# Shaping a minibinder against UspA

The target is the universal stress protein UspA from Micrococcales.

Target sequence: MTIIVGYTPTPEGEAALEHSLKEAHNHGDELLVVNVSSRSDPPDTTFATDTELDAVRARLEGEGIRYSLRQLVRGKDPAEEILGLAKELDVRGIVIGVRHRTPVGKLLLGSNSQRILLEATCPVIAVKAAKKER

Starting minibinder: MAEILFDLPPRPFRTASGKEYRMRIQIFRYGGRYFMVIDLDPLNDDAPPFEIVMPEGPEDISTDPEEIEEEARELVDEVF

Every structure and binding effect here comes from computation rather than measurement.

## The binder's fifth strand and surrounding loops

Q: Would you expect F50L to loosen the binder's hold on the target?

A: No, it is predicted to tighten it. Position 50 lies in the binder's fifth strand, which pairs backbone to backbone with a target strand. Phe50 rests on the target's His19, Ile125 and Val127; leucine keeps only Val127, and the binder's Glu51 lets go of target Thr102. These losses don't explain the gain, though a smaller side chain may seat more easily. F50L enters the parent sequence, the best design so far.

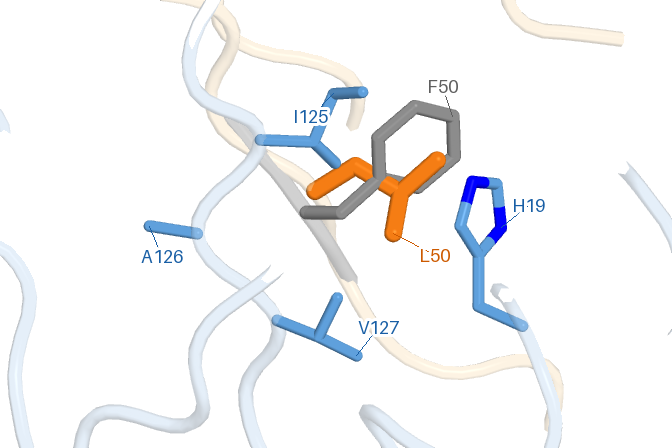
F50L beside target His19, Ile125 and Val127, with the old side chain gray, the new one orange and target residues blue. Here and below, any dashes link polar atoms that lie close in one sampled model; a bond that most other predictions lack is treated as absent in the text.

Q: Would P55M make the binder better?

A: Probably not; it looks worse. At the end of that strand, Pro55 sits against target Thr121. Methionine reaches to Glu119 instead, and the binder's Arg33 loses its hydrogen bond to the target's Ala120 backbone. Proline's rigid ring may suit this spot.

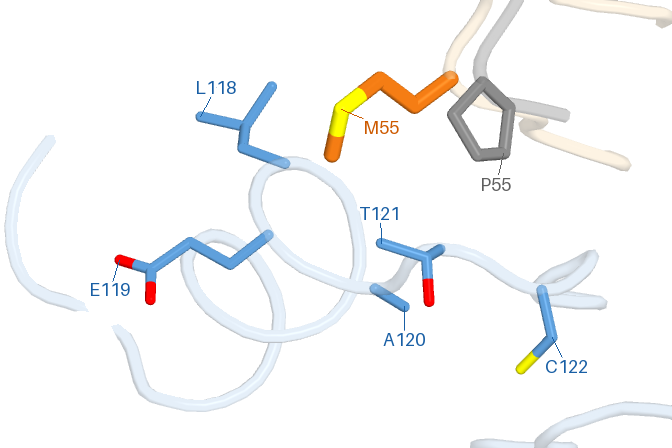
P55M with target residues Leu118 through Cys122.

Q: Is the A2M/P48W/I52F mutant predicted to be a stronger binder?

A: No, a far weaker one, with no reliable docking. In the parent sequence, loop residue Ala2 touches target Val104, loop residue Pro48 touches Val127 and Ala130, and Ile52 in the fifth strand covers Ile125. All three grow, so crowding is plausible, but none can be singled out.

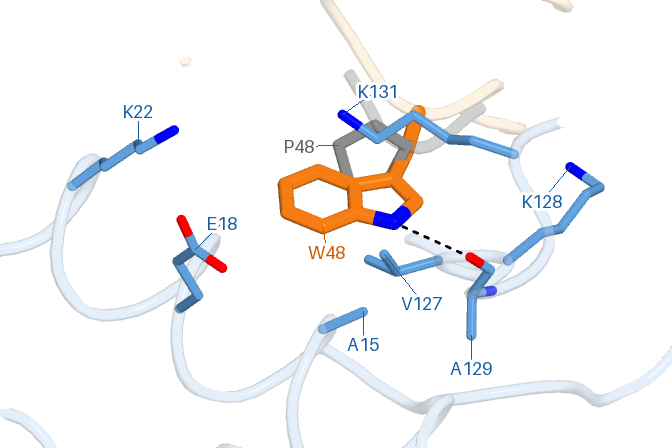
P48W near target Val127, Lys128 and Ala129.

Q: Is the predicted effect of S17R on affinity positive, negative, or null?

A: Negative. Ser17, in a binder loop, has no lasting partner, while arginine hydrogen-bonds to target Asn26. Elsewhere the binder's Tyr30 leaves target Leu107, so the new bond may come at the price of a shifted fit.

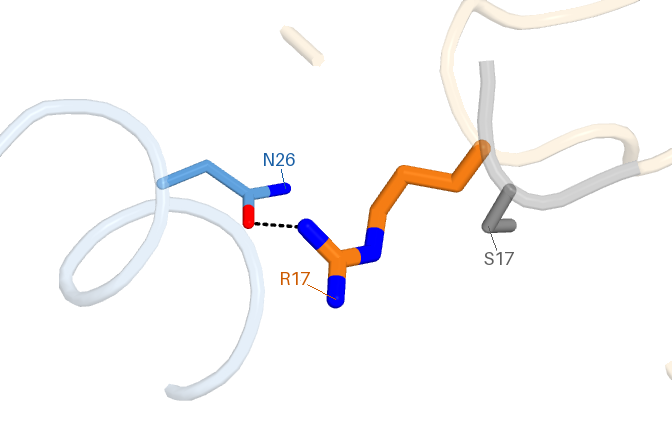
S17R with target Asn26.

Q: Would you expect R33W/P49Q/E51W to weaken the grip?

A: Yes, severely: the prediction finds no convincing complex. Arg33, in the fourth strand, ordinarily bonds to the backbone of target Leu118 and Ala120. Pro49 and Glu51 pair with the target's Lys128 and Ala126. Losing arginine's hydrogen bonds or forcing in tryptophans could each be responsible.

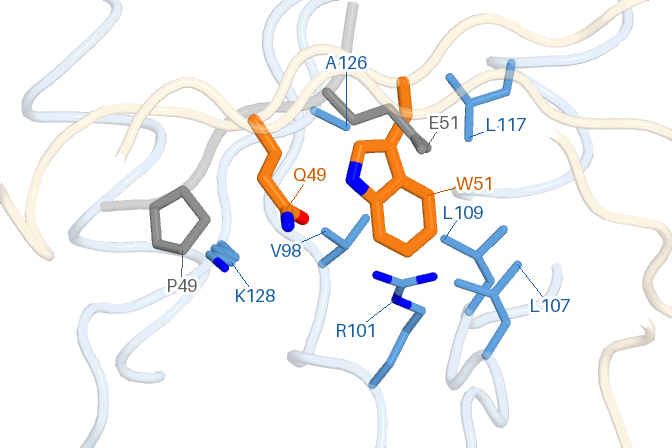
E51W and P49Q near target Arg101, Leu117, Ala126 and Lys128.

## The face of the binder's sheet

Q: Would F35H improve the binder?

A: Probably not; it looks worse. Phe35, in the fourth strand, lies against target Leu118. Histidine keeps that contact and adds a hydrogen bond to the leucine's backbone, while the binder's Arg33 loses its bond to target Ala120. A nonpolar ring seems the better cover for leucine.

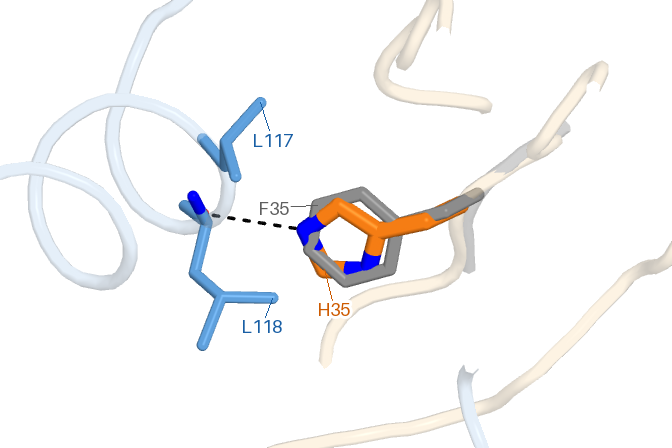
F35H with target Leu117 and Leu118.

Q: Is F28Y/D39A/P55Y expected to bind more strongly?

A: No, much more weakly, without a dependable pose. The substitutions add a hydroxyl where third-strand Phe28 meets the target's nonpolar Val104, Leu107 and Leu118, remove Asp39's salt bridge to target Arg101, and replace the proline on target Thr121. Their separate costs are unknown.

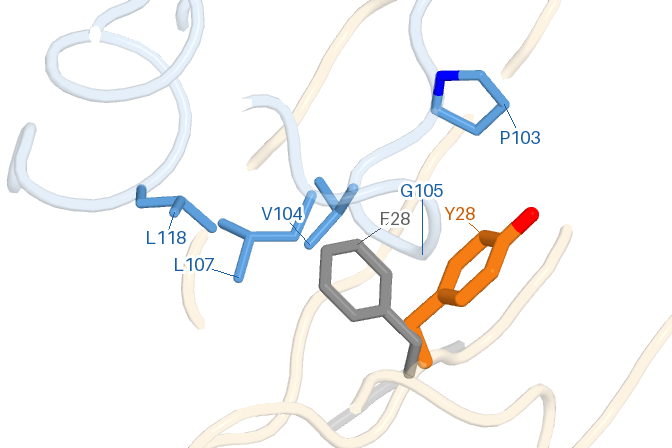
F28Y near target Val104, Leu107 and Leu118.

Q: Is the computed effect of I52E on affinity positive, negative, or null?

A: Strongly negative; the mutant has no trustworthy docked position. Ile52 meets target Ile125 across the paired strands. Glutamate likely fails because it puts a charge, which needs water or a partner, against hydrocarbon.

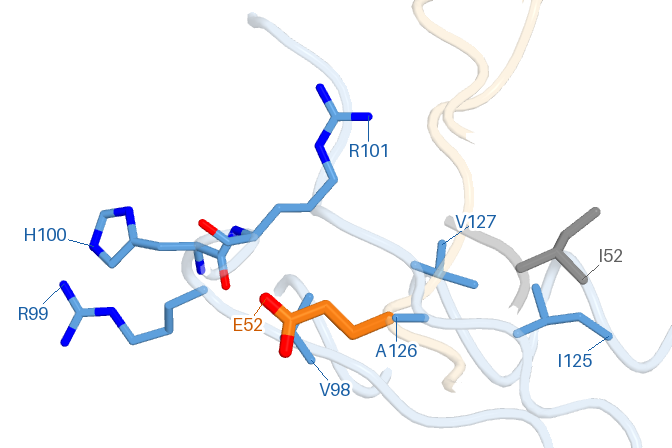
I52E laid onto the earlier design's pose, near target Ile125, Ala126 and Val127.

## The binder's loops and the target's Arg101

Q: Would you expect A2F to loosen the hold?

A: No, the predicted hold is essentially unchanged. Near the binder's N-terminus, phenylalanine keeps alanine's contact with target Val104 and adds Gly105. This edge apparently has room for bulk but does not reward it, so Ala2 stays.

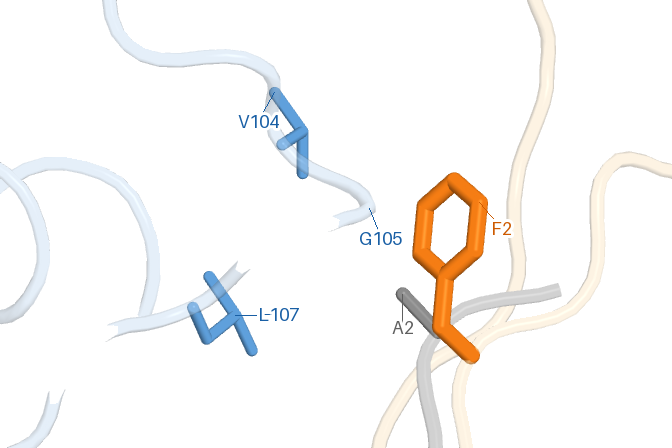
A2F with target Val104, Gly105 and Leu107.

Q: Would D46W/P49E/E51M make the binder better?

A: Probably, yes. Loop residue Asp46 only grazes target Ala130, whereas tryptophan lies against Arg134. Glu49 preserves proline's backbone pairing with target Lys128 and adds salt bridges to Lys128 and Arg101. Met51 keeps the pairing with target Ala126 and the contact with Arg101, and now packs against Leu117 and Ala126. The binder's Asp45 also gains backbone bonds to target Lys131 and Lys132.

An acid between basic residues and a nonpolar chain beside leucine both make chemical sense, but the credit is shared. All three join the parent sequence.

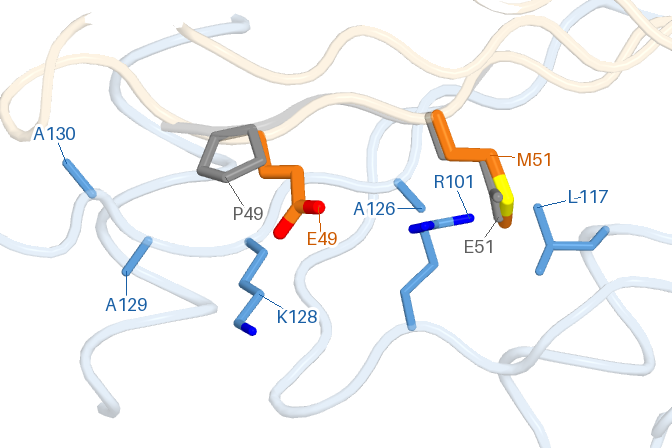
E51M and P49E near target Arg101, Leu117, Ala126 and Lys128.

Q: Is the D39E mutant a stronger binder in the prediction?

A: No, it is far weaker and finds no credible pose. Asp39, in the fourth strand, packs against target Arg101 and forms a salt bridge with it. Glutamate has the same charge but is one carbon longer, which suggests that geometry matters here.

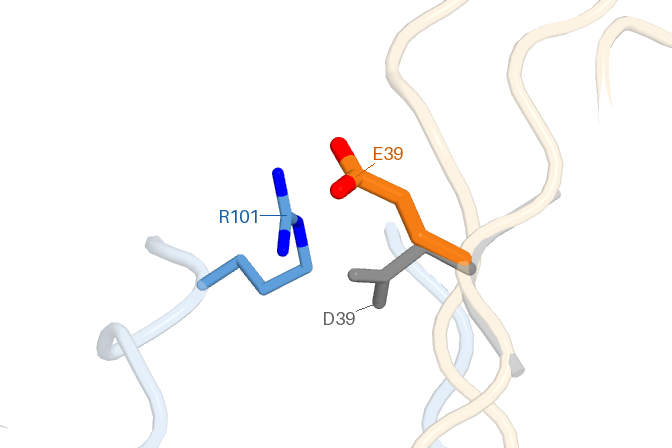
D39E laid onto the earlier design's pose, with target Arg101.

Q: Is the modelled effect of K19Q/W46G/V79Q on affinity positive, negative, or null?

A: Roughly null. Gln19, in the third strand, removes a like-charge encounter with target Lys22, and Gln79, in the helix, touches target Ile125 as valine does. Gly46 gives up target Arg134, and the binder's Asp45 loses its backbone bonds. Either these loop contacts matter little, or gains such as the binder's Tyr30 reaching target Leu108 offset them. The parent sequence stays.

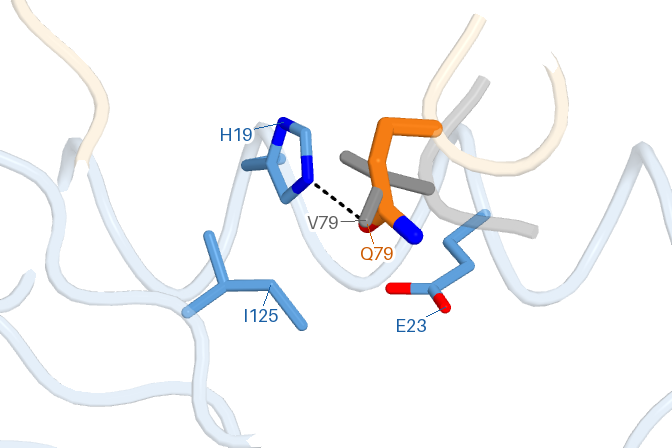
V79Q with target His19, Glu23 and Ile125.

## The paired strands and the rim near the target's Glu23

Q: Would you expect M54R to slacken the binder's hold?

A: No, the computed hold tightens. In the fifth strand, arginine lies on target Pro123 as methionine does. The new contacts arise elsewhere: the binder's Ser17 hydrogen-bonds to target Glu23, its Lys19 trades repulsion from target Lys22 for a salt bridge to Glu23, and its Asp77 backbone bonds to target His27. The benefit may be indirect, through a small change in seating. M54R is carried forward.

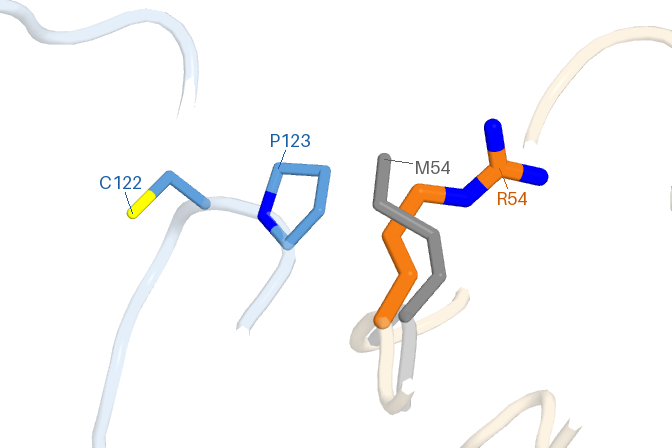
M54R with target Cys122 and Pro123.

Q: Would D45F/I52Y/L75Y give a better binder?

A: Probably not; it looks far worse. Phe45 keeps aspartate's contacts with target Lys131 but loses Lys132. Tyr52 stays on target Ile125 and adds hydrogen bonds to His19 and Glu23, while Tyr75, in the helix, stays on target Pro123. The binder's Ser17 and Lys19 both lose Glu23. The larger rings may disturb this rim, though no one substitution can be blamed.

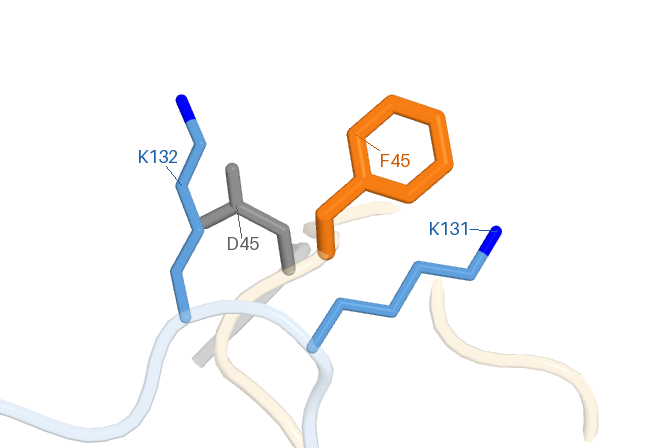
D45F with target Lys131 and Lys132.

Q: Is T15N expected to bind more tightly?

A: No, more weakly. Thr15, in the second strand, only brushes target Glu23, and asparagine has no lasting contact. Yet the binder's Ser17 and Lys19 let go of Glu23, and its Glu49 loses the salt bridge to target Lys128. Threonine favors strands and may help position its neighbors.

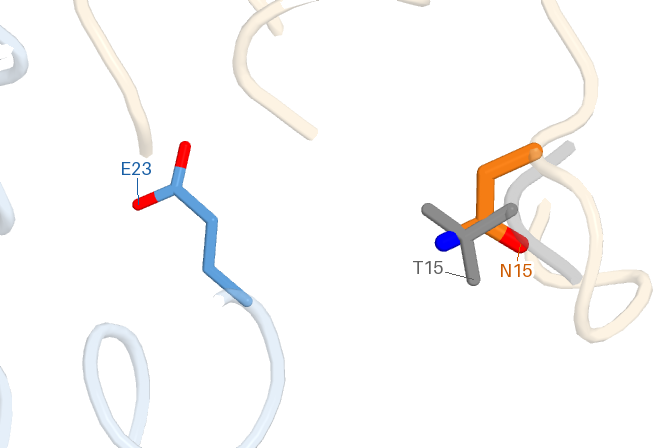
T15N with target Glu23.

Q: Is the predicted effect of K19R/D45L/P48A on affinity positive, negative, or null?

A: Strongly negative. Arg19 fails to keep lysine's salt bridge to target Glu23, Leu45 loses target Lys131 and Lys132, and Ala48 leaves Val127 to graze Lys128. The binder's Arg54 and Leu75 also come off target Pro123. The damage is widespread and cannot be traced to one substitution.

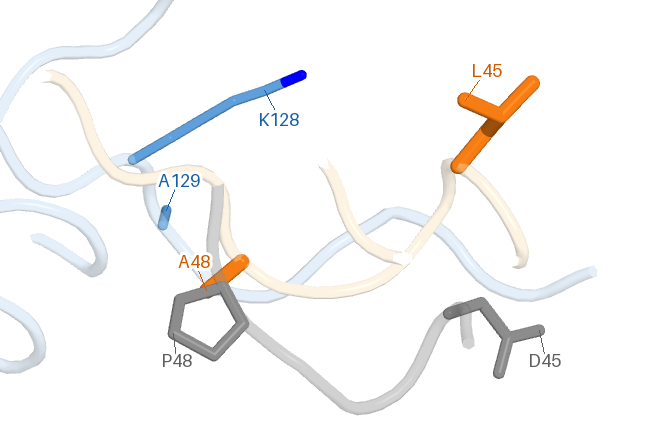
D45L and P48A near target Lys128 and Ala129, with the old binder laid onto the new pose.

Q: Would you expect P55I to loosen the hold?

A: Yes, it is predicted to loosen. Isoleucine still touches target Thr121, but the binder's Ser17 and Lys19 part from target Glu23. As with methionine here, the cost may lie in giving up proline's backbone constraint.

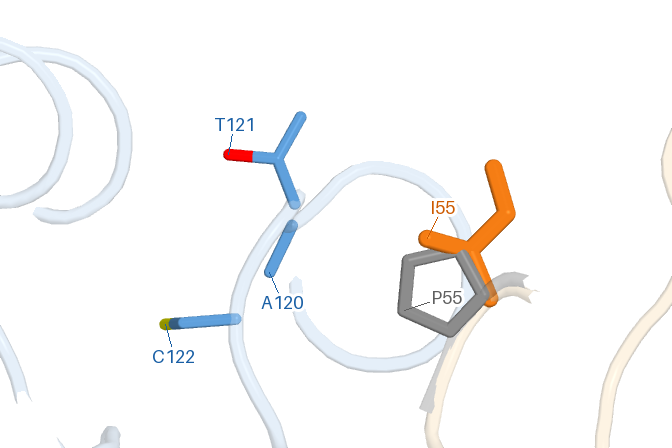
P55I with target Ala120, Thr121 and Cys122.

Q: Would M51F make the binder better?

A: Probably not; it looks worse. Phenylalanine keeps methionine's contacts with target Leu117 and Ala126 and also touches Arg101, while the binder's Asp45 loses its backbone bonds to the target. A flexible chain may fit this spot better than a rigid ring.

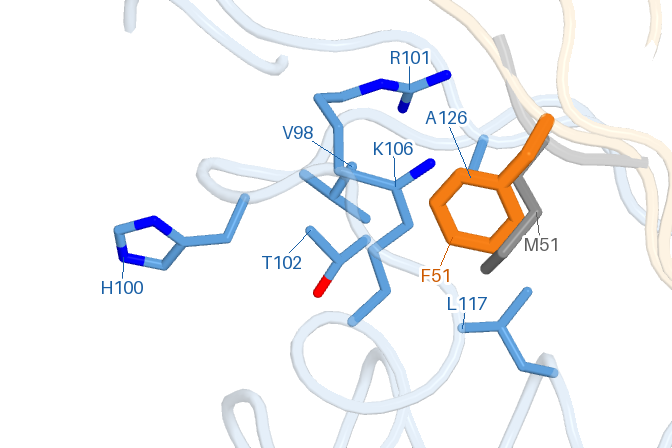
M51F near target Arg101, Leu117 and Ala126.

## The whole interface

The best design carries D46W/P49E/F50L/E51M/M54R. It is predicted to bind far better than the starting design, with a confidently modelled interface.

Final sequence: MAEILFDLPPRPFRTASGKEYRMRIQIFRYGGRYFMVIDLDPLNDWAPELMIVRPEGPEDISTDPEEIEEEARELVDEVF

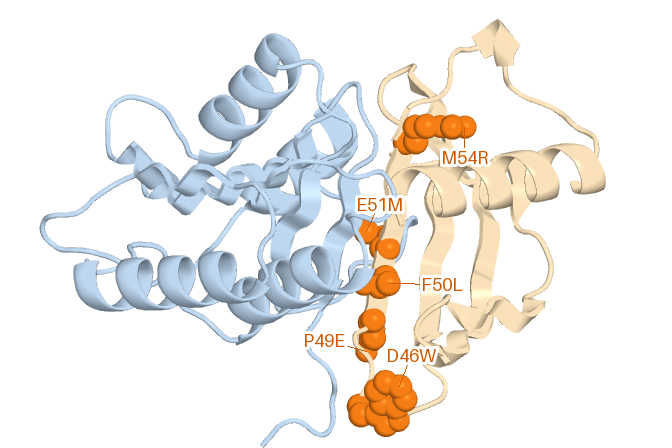
The final complex, with the target pale blue, the binder pale orange and side chains that differ from the start shown as orange spheres.

The predictions favor a binder strand that pairs, through positions 49, 51 and 53, with the target's Lys128, Ala126 and Val124. Along it they favor moderately sized nonpolar side chains: Leu50 on target Val127, Met51 on Leu117 and Ile52 on Ile125, followed by Arg54 over Pro123 and Pro55 at Thr121. The binder's Phe28 and Phe35 supply nonpolar cover for the patch formed by target Val104, Leu107 and Leu118.

Around this core, the favored design offers acids, Asp41 and Glu49, to target Arg101, with Glu49 also meeting Lys128. Its Ser17 and Lys19 engage target Glu23. Asp39 and Thr15 are best retained, although neither is a steady contact in the final model.

The predictions argue against a charge at binder position 52, a polar ring at 35, an aromatic ring at 50 or 51, a longer acid at 39, arginine at 17 and replacing Pro55. An added hydrogen bond is not enough when the surrounding fit suffers.